Scientist: A tryptophan sits in a loop at this site on our target, a putative hydroxyacyl-(acyl carrier protein) dehydratase.

The target sequence is: MNIQEVMDILPHRYPFLMIDRVTQIEPGTSAIGYKLISHNEWFMSGASTFMPDSLIIEALAQLGAFTAVQSQQGGLGFLSSLKGVESMGRAYAGDKLELSYEVLRSKKGFTIGKGEASVDGRVILRADEIMIYTAS

The starting 72-residue minibinder is: MDFSELVLLVLVVGSSEEDAKRRGKRKAKRMFRQIVGNDEDLSDDDIEAEVLHLDRIGPGRYVLLVKSKIKQ

Here is the predicted structure of the unmutated complex.
Amino acid sequence: MNIQEVMDILPHRYPFLMIDRVTQIEPGTSAIGYKLISHNEWFMSGASTFMPDSLIIEALAQLGAFTAVQSQQGGLGFLSSLKGVESMGRAYAGDKLELSYEVLRSKKGFTIGKGEASVDGRVILRADEIMIYTAS
Amino acid sequence: MDFSELVLLVLVVGSSEEDAKRRGKRKAKRMFRQIVGNDEDLSDDDIEAEVLHLDRIGPGRYVLLVKSKIKQ
Repeated sequence: MNIQEVMDILPHRYPFLMIDRVTQIEPGTSAIGYKLISHNEWFMSGASTFMPDSLIIEALAQLGAFTAVQSQQGGLGFLSSLKGVESMGRAYAGDKLELSYEVLRSKKGFTIGKGEASVDGRVILRADEIMIYTAS
Repeated sequence: MDFSELVLLVLVVGSSEEDAKRRGKRKAKRMFRQIVGNDEDLSDDDIEAEVLHLDRIGPGRYVLLVKSKIKQ
């Protein structure tokens, strides 16, 4: 799934689209994707060369929306709640940020899943619960 | 739409972390009203906002995750 296809699904994409590619989708179960972090990202400022945690969290939420969208016409997805966010490292310019979202449960338009971001196999951020609301 | 709360990513310019939180909550409430208040007239007093996460990305520049919901 390329960047334009990702943009057609997510409701709050500009300027906050944080996913370059979604590589696996198991509907209702999980999604995997990545972001290639460039030196020219809008969130880089001089001496800072890492992606802020709030943007990594947003990327995981965007990824989670793909587990809940079953229609070919797409749908609206919104981040509604976060629990248990733990930051364990940084993703720097030049890194490939690997993202995963695994569904724990879902009901009536809400999906709760856990999120994980890693670089070179090293987990840098984990969220115990990321709740997404999707309307169809 | 059938939801009562959202966590919104906002960018703000602020003179301090405290100022950025205040500005971020205000901006998140405006965004929340635009998303949720289709046929209803919601004011800032109808909405609760809580900063869940804040990152400084440059001089006076902040990115926040702000939870907003309709008060009961």

How do they meet?

Colleague: These binders have not been made or assayed, so every structure and outcome is a prediction. Binder V7 pairs backbone to backbone with target L79. The binder's sheet covers the target helix around S54, and binder L11 and I57 reach that tryptophan, W42.

Scientist: What does I35→M do in the binder's first helix?

Colleague: It scores level with the parent sequence, our best so far, which stays. Isoleucine touches target H12 and F78, while methionine keeps only F78, so the histidine contact seems dispensable.

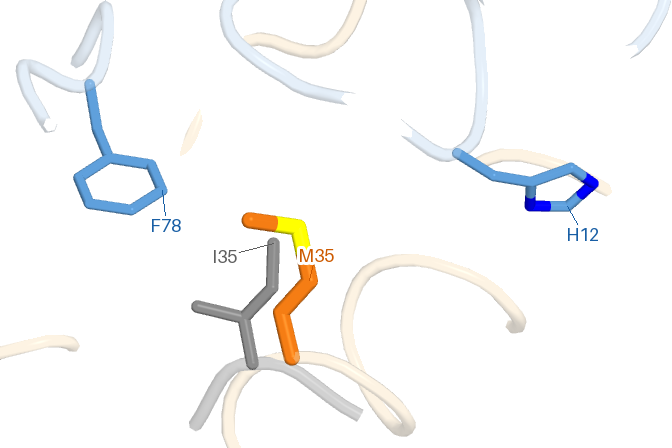
I35→M, with the old side chain in gray, the new in orange, and target H12 and F78 in blue. Each close-up shows one of several predicted models, with close polar atoms joined by dashes; the description keeps to bonds found in a majority of the models.

Scientist: And L65→F, on the third strand?

Colleague: That mutant is predicted to bind far worse. Leucine rests against target S54 and I57, but phenylalanine leaves the binder without a reliable placement. The rigid ring may be too bulky against that helix.

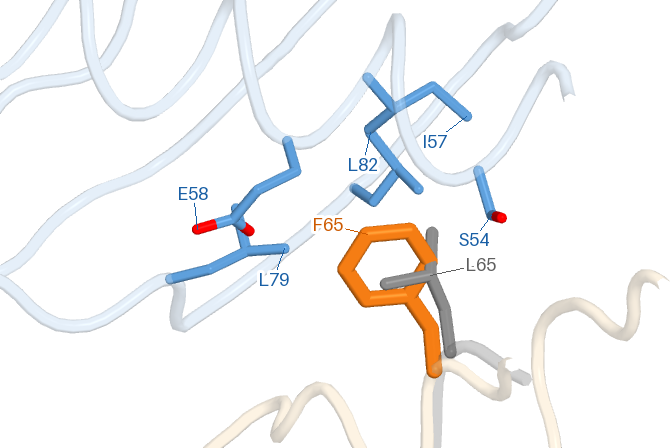
L65→F beside target S54, I57, E58, L79 and L82.

Scientist: What about L9→Y, on the first strand?

Colleague: The modelled interface deteriorates sharply. Leucine lies against target S54, L55 and E58. Tyrosine leaves S54, reaches target Y14, P15 and W42, and hydrogen-bonds to the F16 backbone. The binder shifts and its I57 loses W42, so the new contacts probably come at the expense of the overall fit.

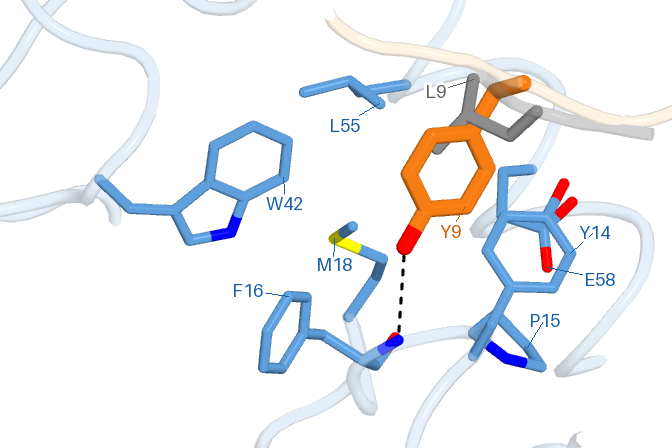
L9→Y among target Y14, P15, F16, W42, L55 and E58.

Scientist: How does D55→R fare on the second strand?

Colleague: It scores far below the parent sequence. Aspartate sits against target P52 and hydrogen-bonds to the backbone and side chain of S54. With arginine, no dependable complex emerges. A short, acidic side chain plausibly suits the start of this helix, where backbone NH groups need partners.

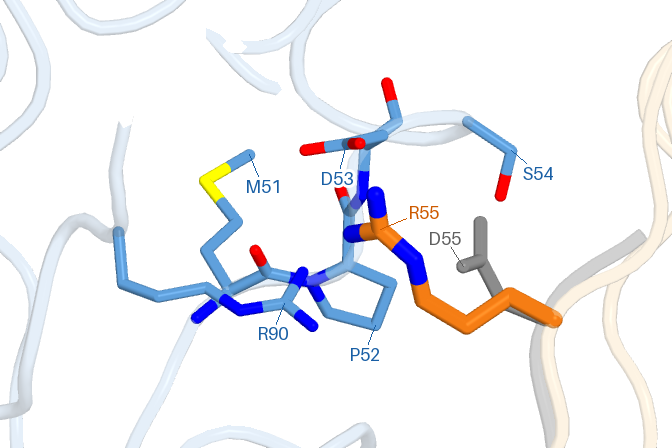
D55→R overlaid on the parent's pose, near target P52, D53 and S54.

Scientist: And E5→T, early in the first strand?

Colleague: Predicted binding is about unchanged, so glutamate stays. It only grazes target S80 and S81, and threonine grazes S80. The binder shifts, but there seems little direct contact to lose.

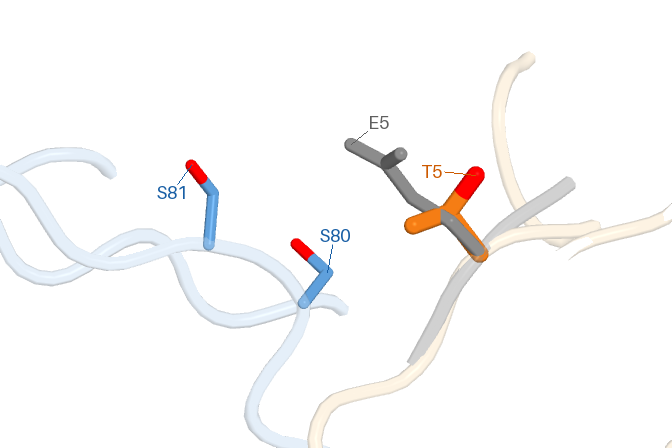
E5→T beside target S80 and S81.

Scientist: What happens with V7→F, further along?

Colleague: It is predicted to impair binding severely. Valine nestles against target L79 and S81 where the backbones pair, and the mutant has no convincing docking position. The ring may keep the strands apart.

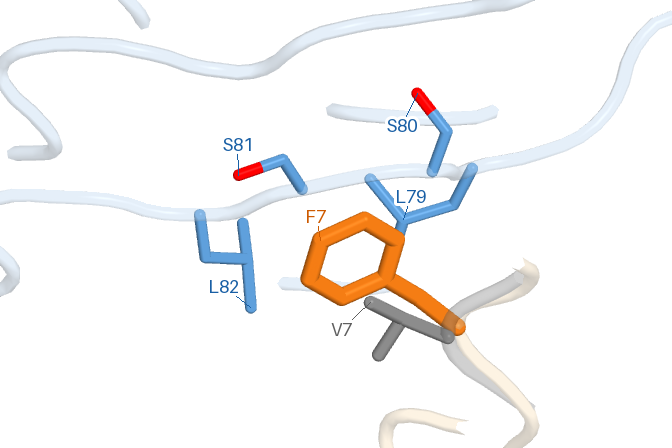
V7→F superimposed on the parent's pose, along target L79 to L82.

Scientist: And H53→V, on the second strand?

Colleague: The modelled interface improves, and this becomes the parent sequence. Histidine touches target D53 and S54, valine just S54. Valine favors strands and may fit more easily against the helix.

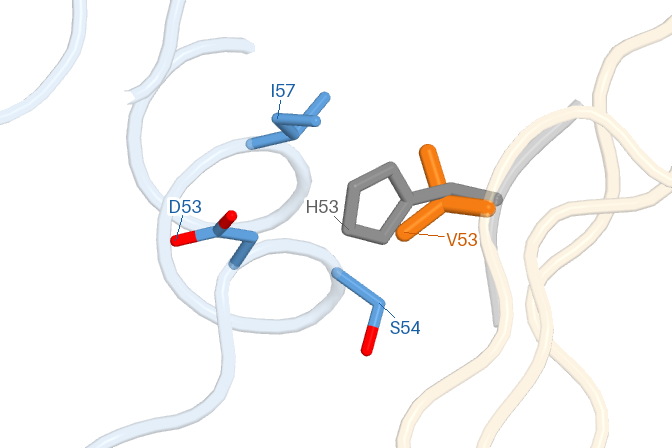
H53→V facing target D53, S54 and I57.

Scientist: What about M31→I in the helix, with I57→L and L65→M in the sheet?

Colleague: Together they score below the parent sequence. Binder position 31 loses target H12, and position 57 loses target W42 and F43 while keeping P52 and S45. Methionine 65 adds target E58 and L79, but binder R61 and V63 also let go of W42. A looser hold on that loop could be responsible, though no single replacement can be blamed.

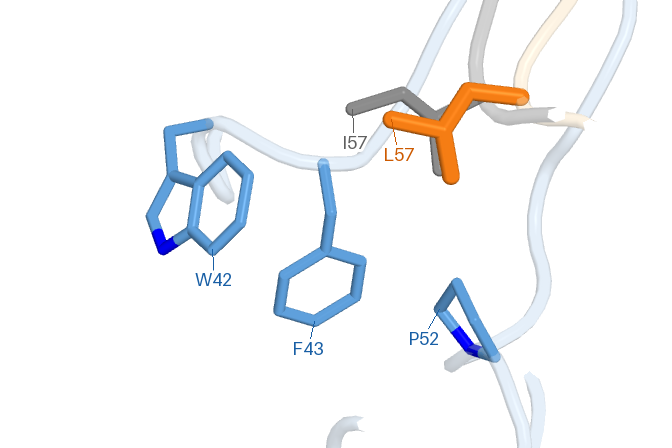
I57→L near target W42, F43 and P52.

Scientist: How about L9→K?

Colleague: This mutant is less likely to bind, by the model. Lysine forms a salt bridge with target E58 but gives up leucine's contacts with S54 and L55. The charge pair apparently cannot repay the lost packing.

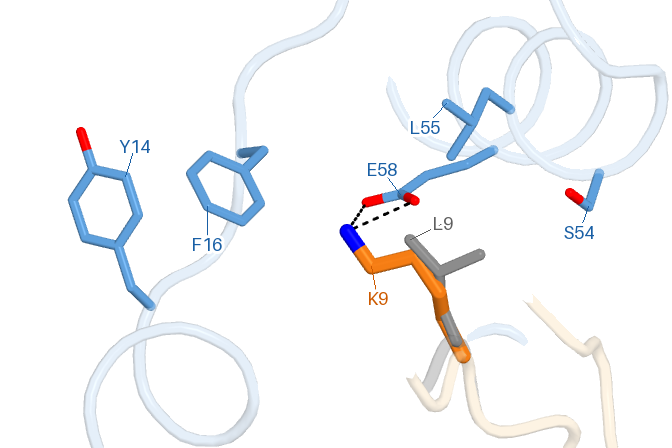
L9→K with target S54, L55 and E58.

Scientist: And V7→P, D55→K and R61→I, across the sheet?

Colleague: Predicted binding is far worse. The original residues hydrogen-bond to target L79, S54 and W42, respectively, and the mutant cannot be placed reliably. Proline lacks a backbone NH for strand pairing, lysine reverses a charge, and isoleucine's side chain cannot hydrogen-bond. Any of these could contribute.

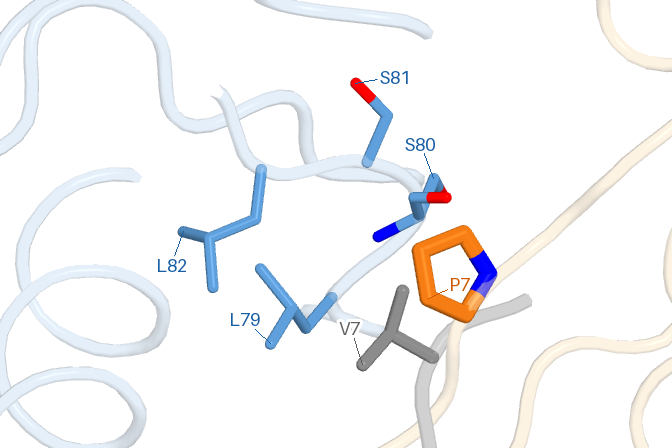
V7→P alongside target L79 to L82.

Scientist: What of E5→Q, V7→I and V53→P together?

Colleague: They score far below the parent sequence. No trustworthy arrangement replaces the old one, where binder V7 meets target L79 and S81, and binder V53 meets target S54. Proline may disrupt the second strand, but its effect isn't isolated.

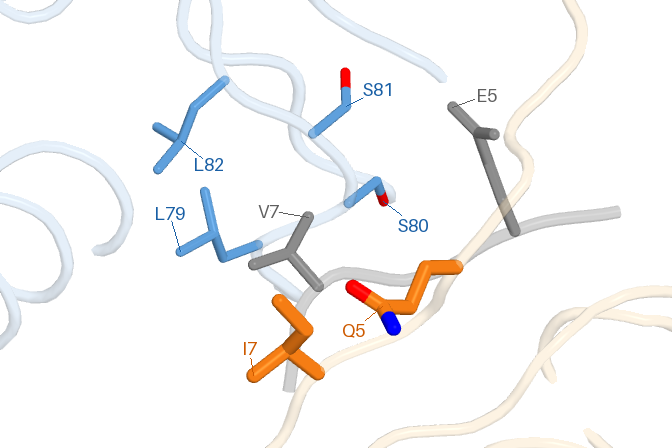
V7→I and E5→Q opposite target L79 to L82.

Scientist: And E5→R alone?

Colleague: It makes no real difference to predicted binding and isn't kept. The residue's backbone gains a hydrogen bond to target S80, while binder R61 loses its bond to target W42, and binder D55 nears the like-charged target D53. These may offset one another.

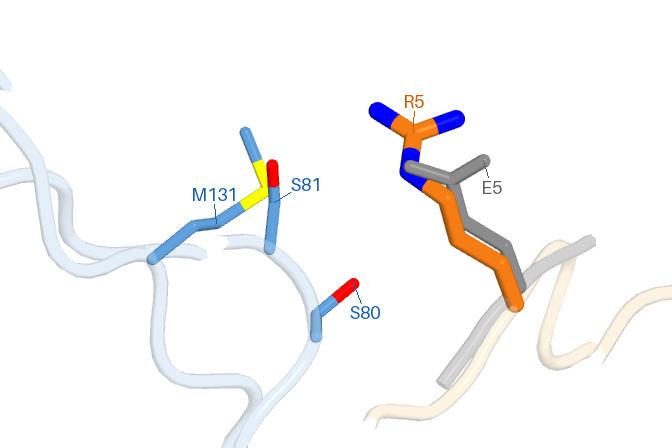
E5→R near target S80, S81 and M131.

Scientist: What does E5→L do there?

Colleague: The modelled interface deteriorates greatly. Leucine, like glutamate, only brushes target S80. Elsewhere, binder I35, R61 and V63 lose target F78, W42 and L55, respectively, but the local contacts don't explain so large a drop.

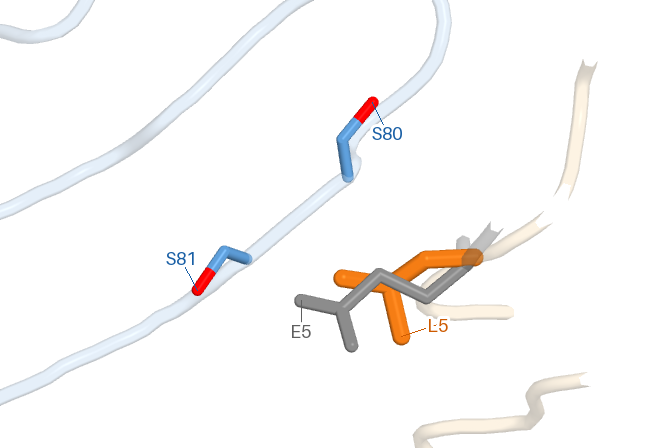
E5→L next to target S80 and S81.

Scientist: And M1→Y, in the binder's opening loop?

Colleague: It scores about the same, so methionine stays. Contact moves from target F78 to Y133, seemingly an even trade of aromatic partners.

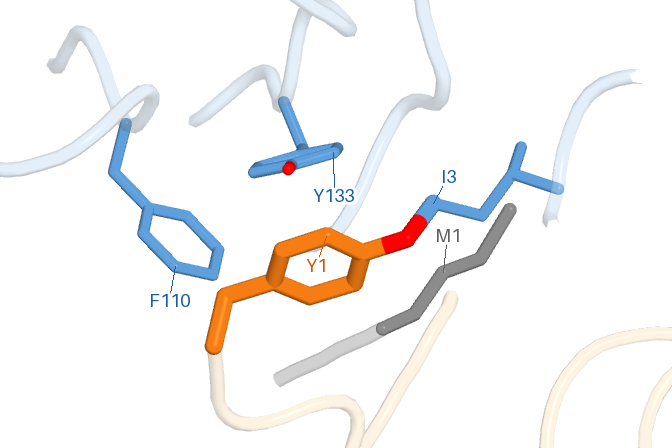
M1→Y near target F110 and Y133, with the old binder laid onto the new pose.

Scientist: How do D55→Y, I57→W and V63→F fare in the sheet?

Colleague: The model makes that mutant far less likely to bind. In the parent sequence these positions meet target W42, F43, P52, S54 and L55; afterward, no credible complex appears. Three large rings may crowd the surface, and aspartate's hydrogen-bonding group is gone too.

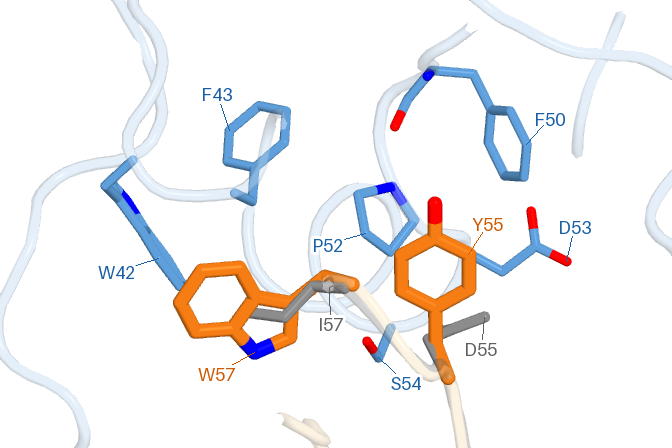
D55→Y and I57→W overlaid on the parent's pose, by target W42, F43, P52 and S54.

Scientist: What about F3→V, in the opening loop?

Colleague: It is predicted to improve binding and is carried forward. Phenylalanine touches target F78 and Y133, whereas valine meets F110 and Y133, and binder M1 now reaches Y133 too. The smaller side chain may let the loop settle against these rings. Binder D55 again nears target D53 and R61 loses its W42 bond, so those changes seem tolerable.

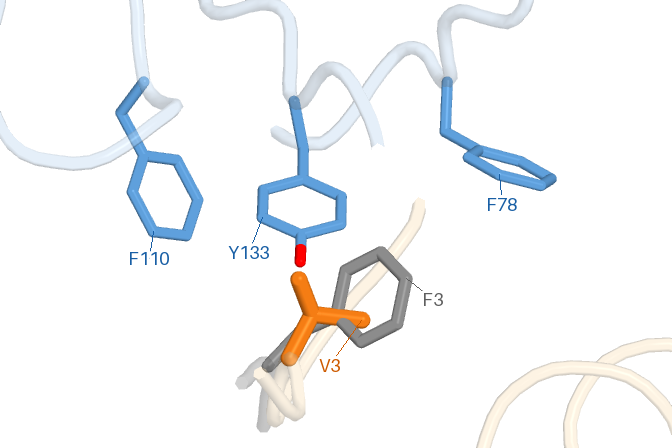
F3→V among target F78, F110 and Y133.

Scientist: And D2→P in that loop, with E5→Q and V13→T on the first strand?

Colleague: The mutant scores above the parent sequence and replaces it. Aspartate has no lasting contact, but proline lies against target Y133. Glutamine hydrogen-bonds to the backbone of target S80, and position 13 stays clear of the interface. Either new contact could help, though the credit belongs to the set.

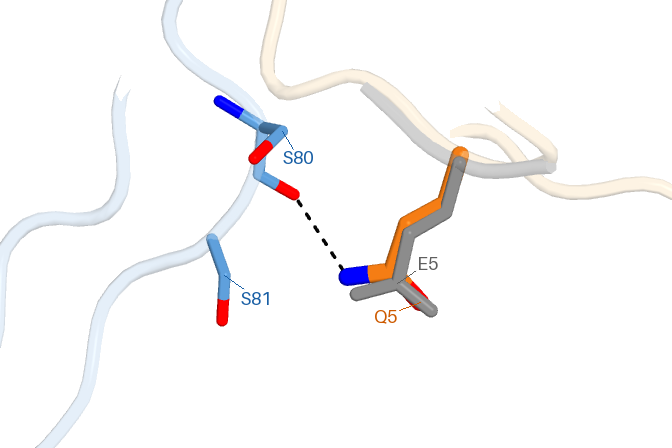
E5→Q beside target S80 and S81.

Scientist: What does I57→N do on the binder's second strand?

Colleague: It is predicted to bind far worse. Isoleucine leans on target W42 and F43, and with asparagine the binder's position becomes uncertain. A polar amide is probably a poor partner for those rings.

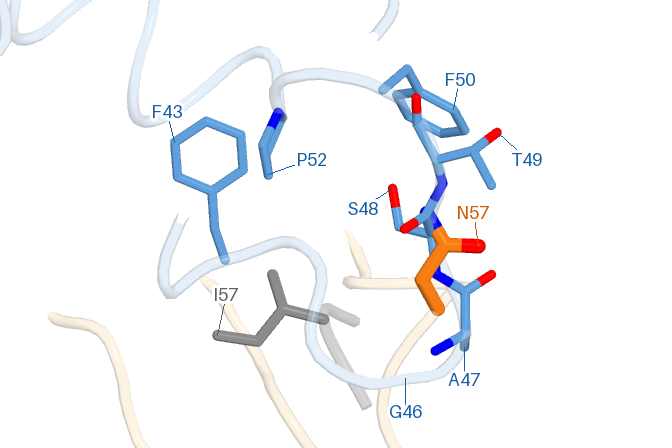
I57→N superimposed on the parent's pose, near target F43, F50 and P52.

Scientist: Which design comes out best overall?

Colleague: The one carrying D2→P, F3→V, E5→Q, V13→T and H53→V. It scores far above the start, with a confidently modelled interface.

Its sequence is: MPVSQLVLLVLVTGSSEEDAKRRGKRKAKRMFRQIVGNDEDLSDDDIEAEVLVLDRIGPGRYVLLVKSKIKQ

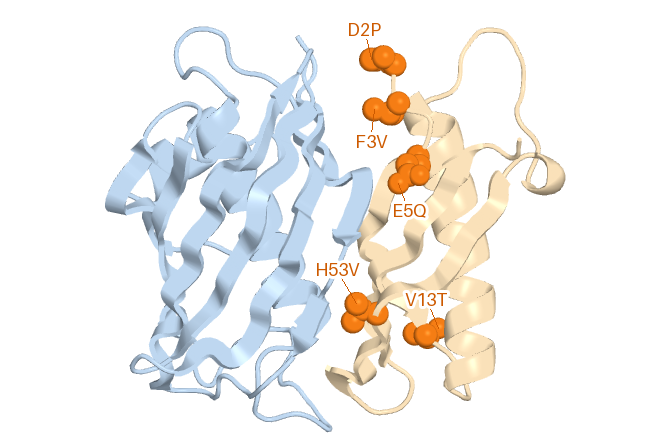
The final complex, with the target pale blue, the binder pale orange, and side chains that differ from the start as orange spheres.

Scientist: So what does this target want from a binder?

Colleague: The predictions favor a strand paired with target L79 through a compact V7, and modest nonpolar side chains against the target helix: binder L9, V53 and L65. They favor binder D55 for hydrogen bonds around target S54, and hydrophobic binder I57 against target W42 and F43. At the target's F110 and Y133 patch, they prefer valine to phenylalanine at binder position 3, with possible help from binder P2 and Q5.

They argue against aromatic rings at binder positions 7, 9 and 65, positive charge at 9 or 55, asparagine at 57 and leucine at 5. Proline within the strands also looks risky, though it appears there only alongside other replacements.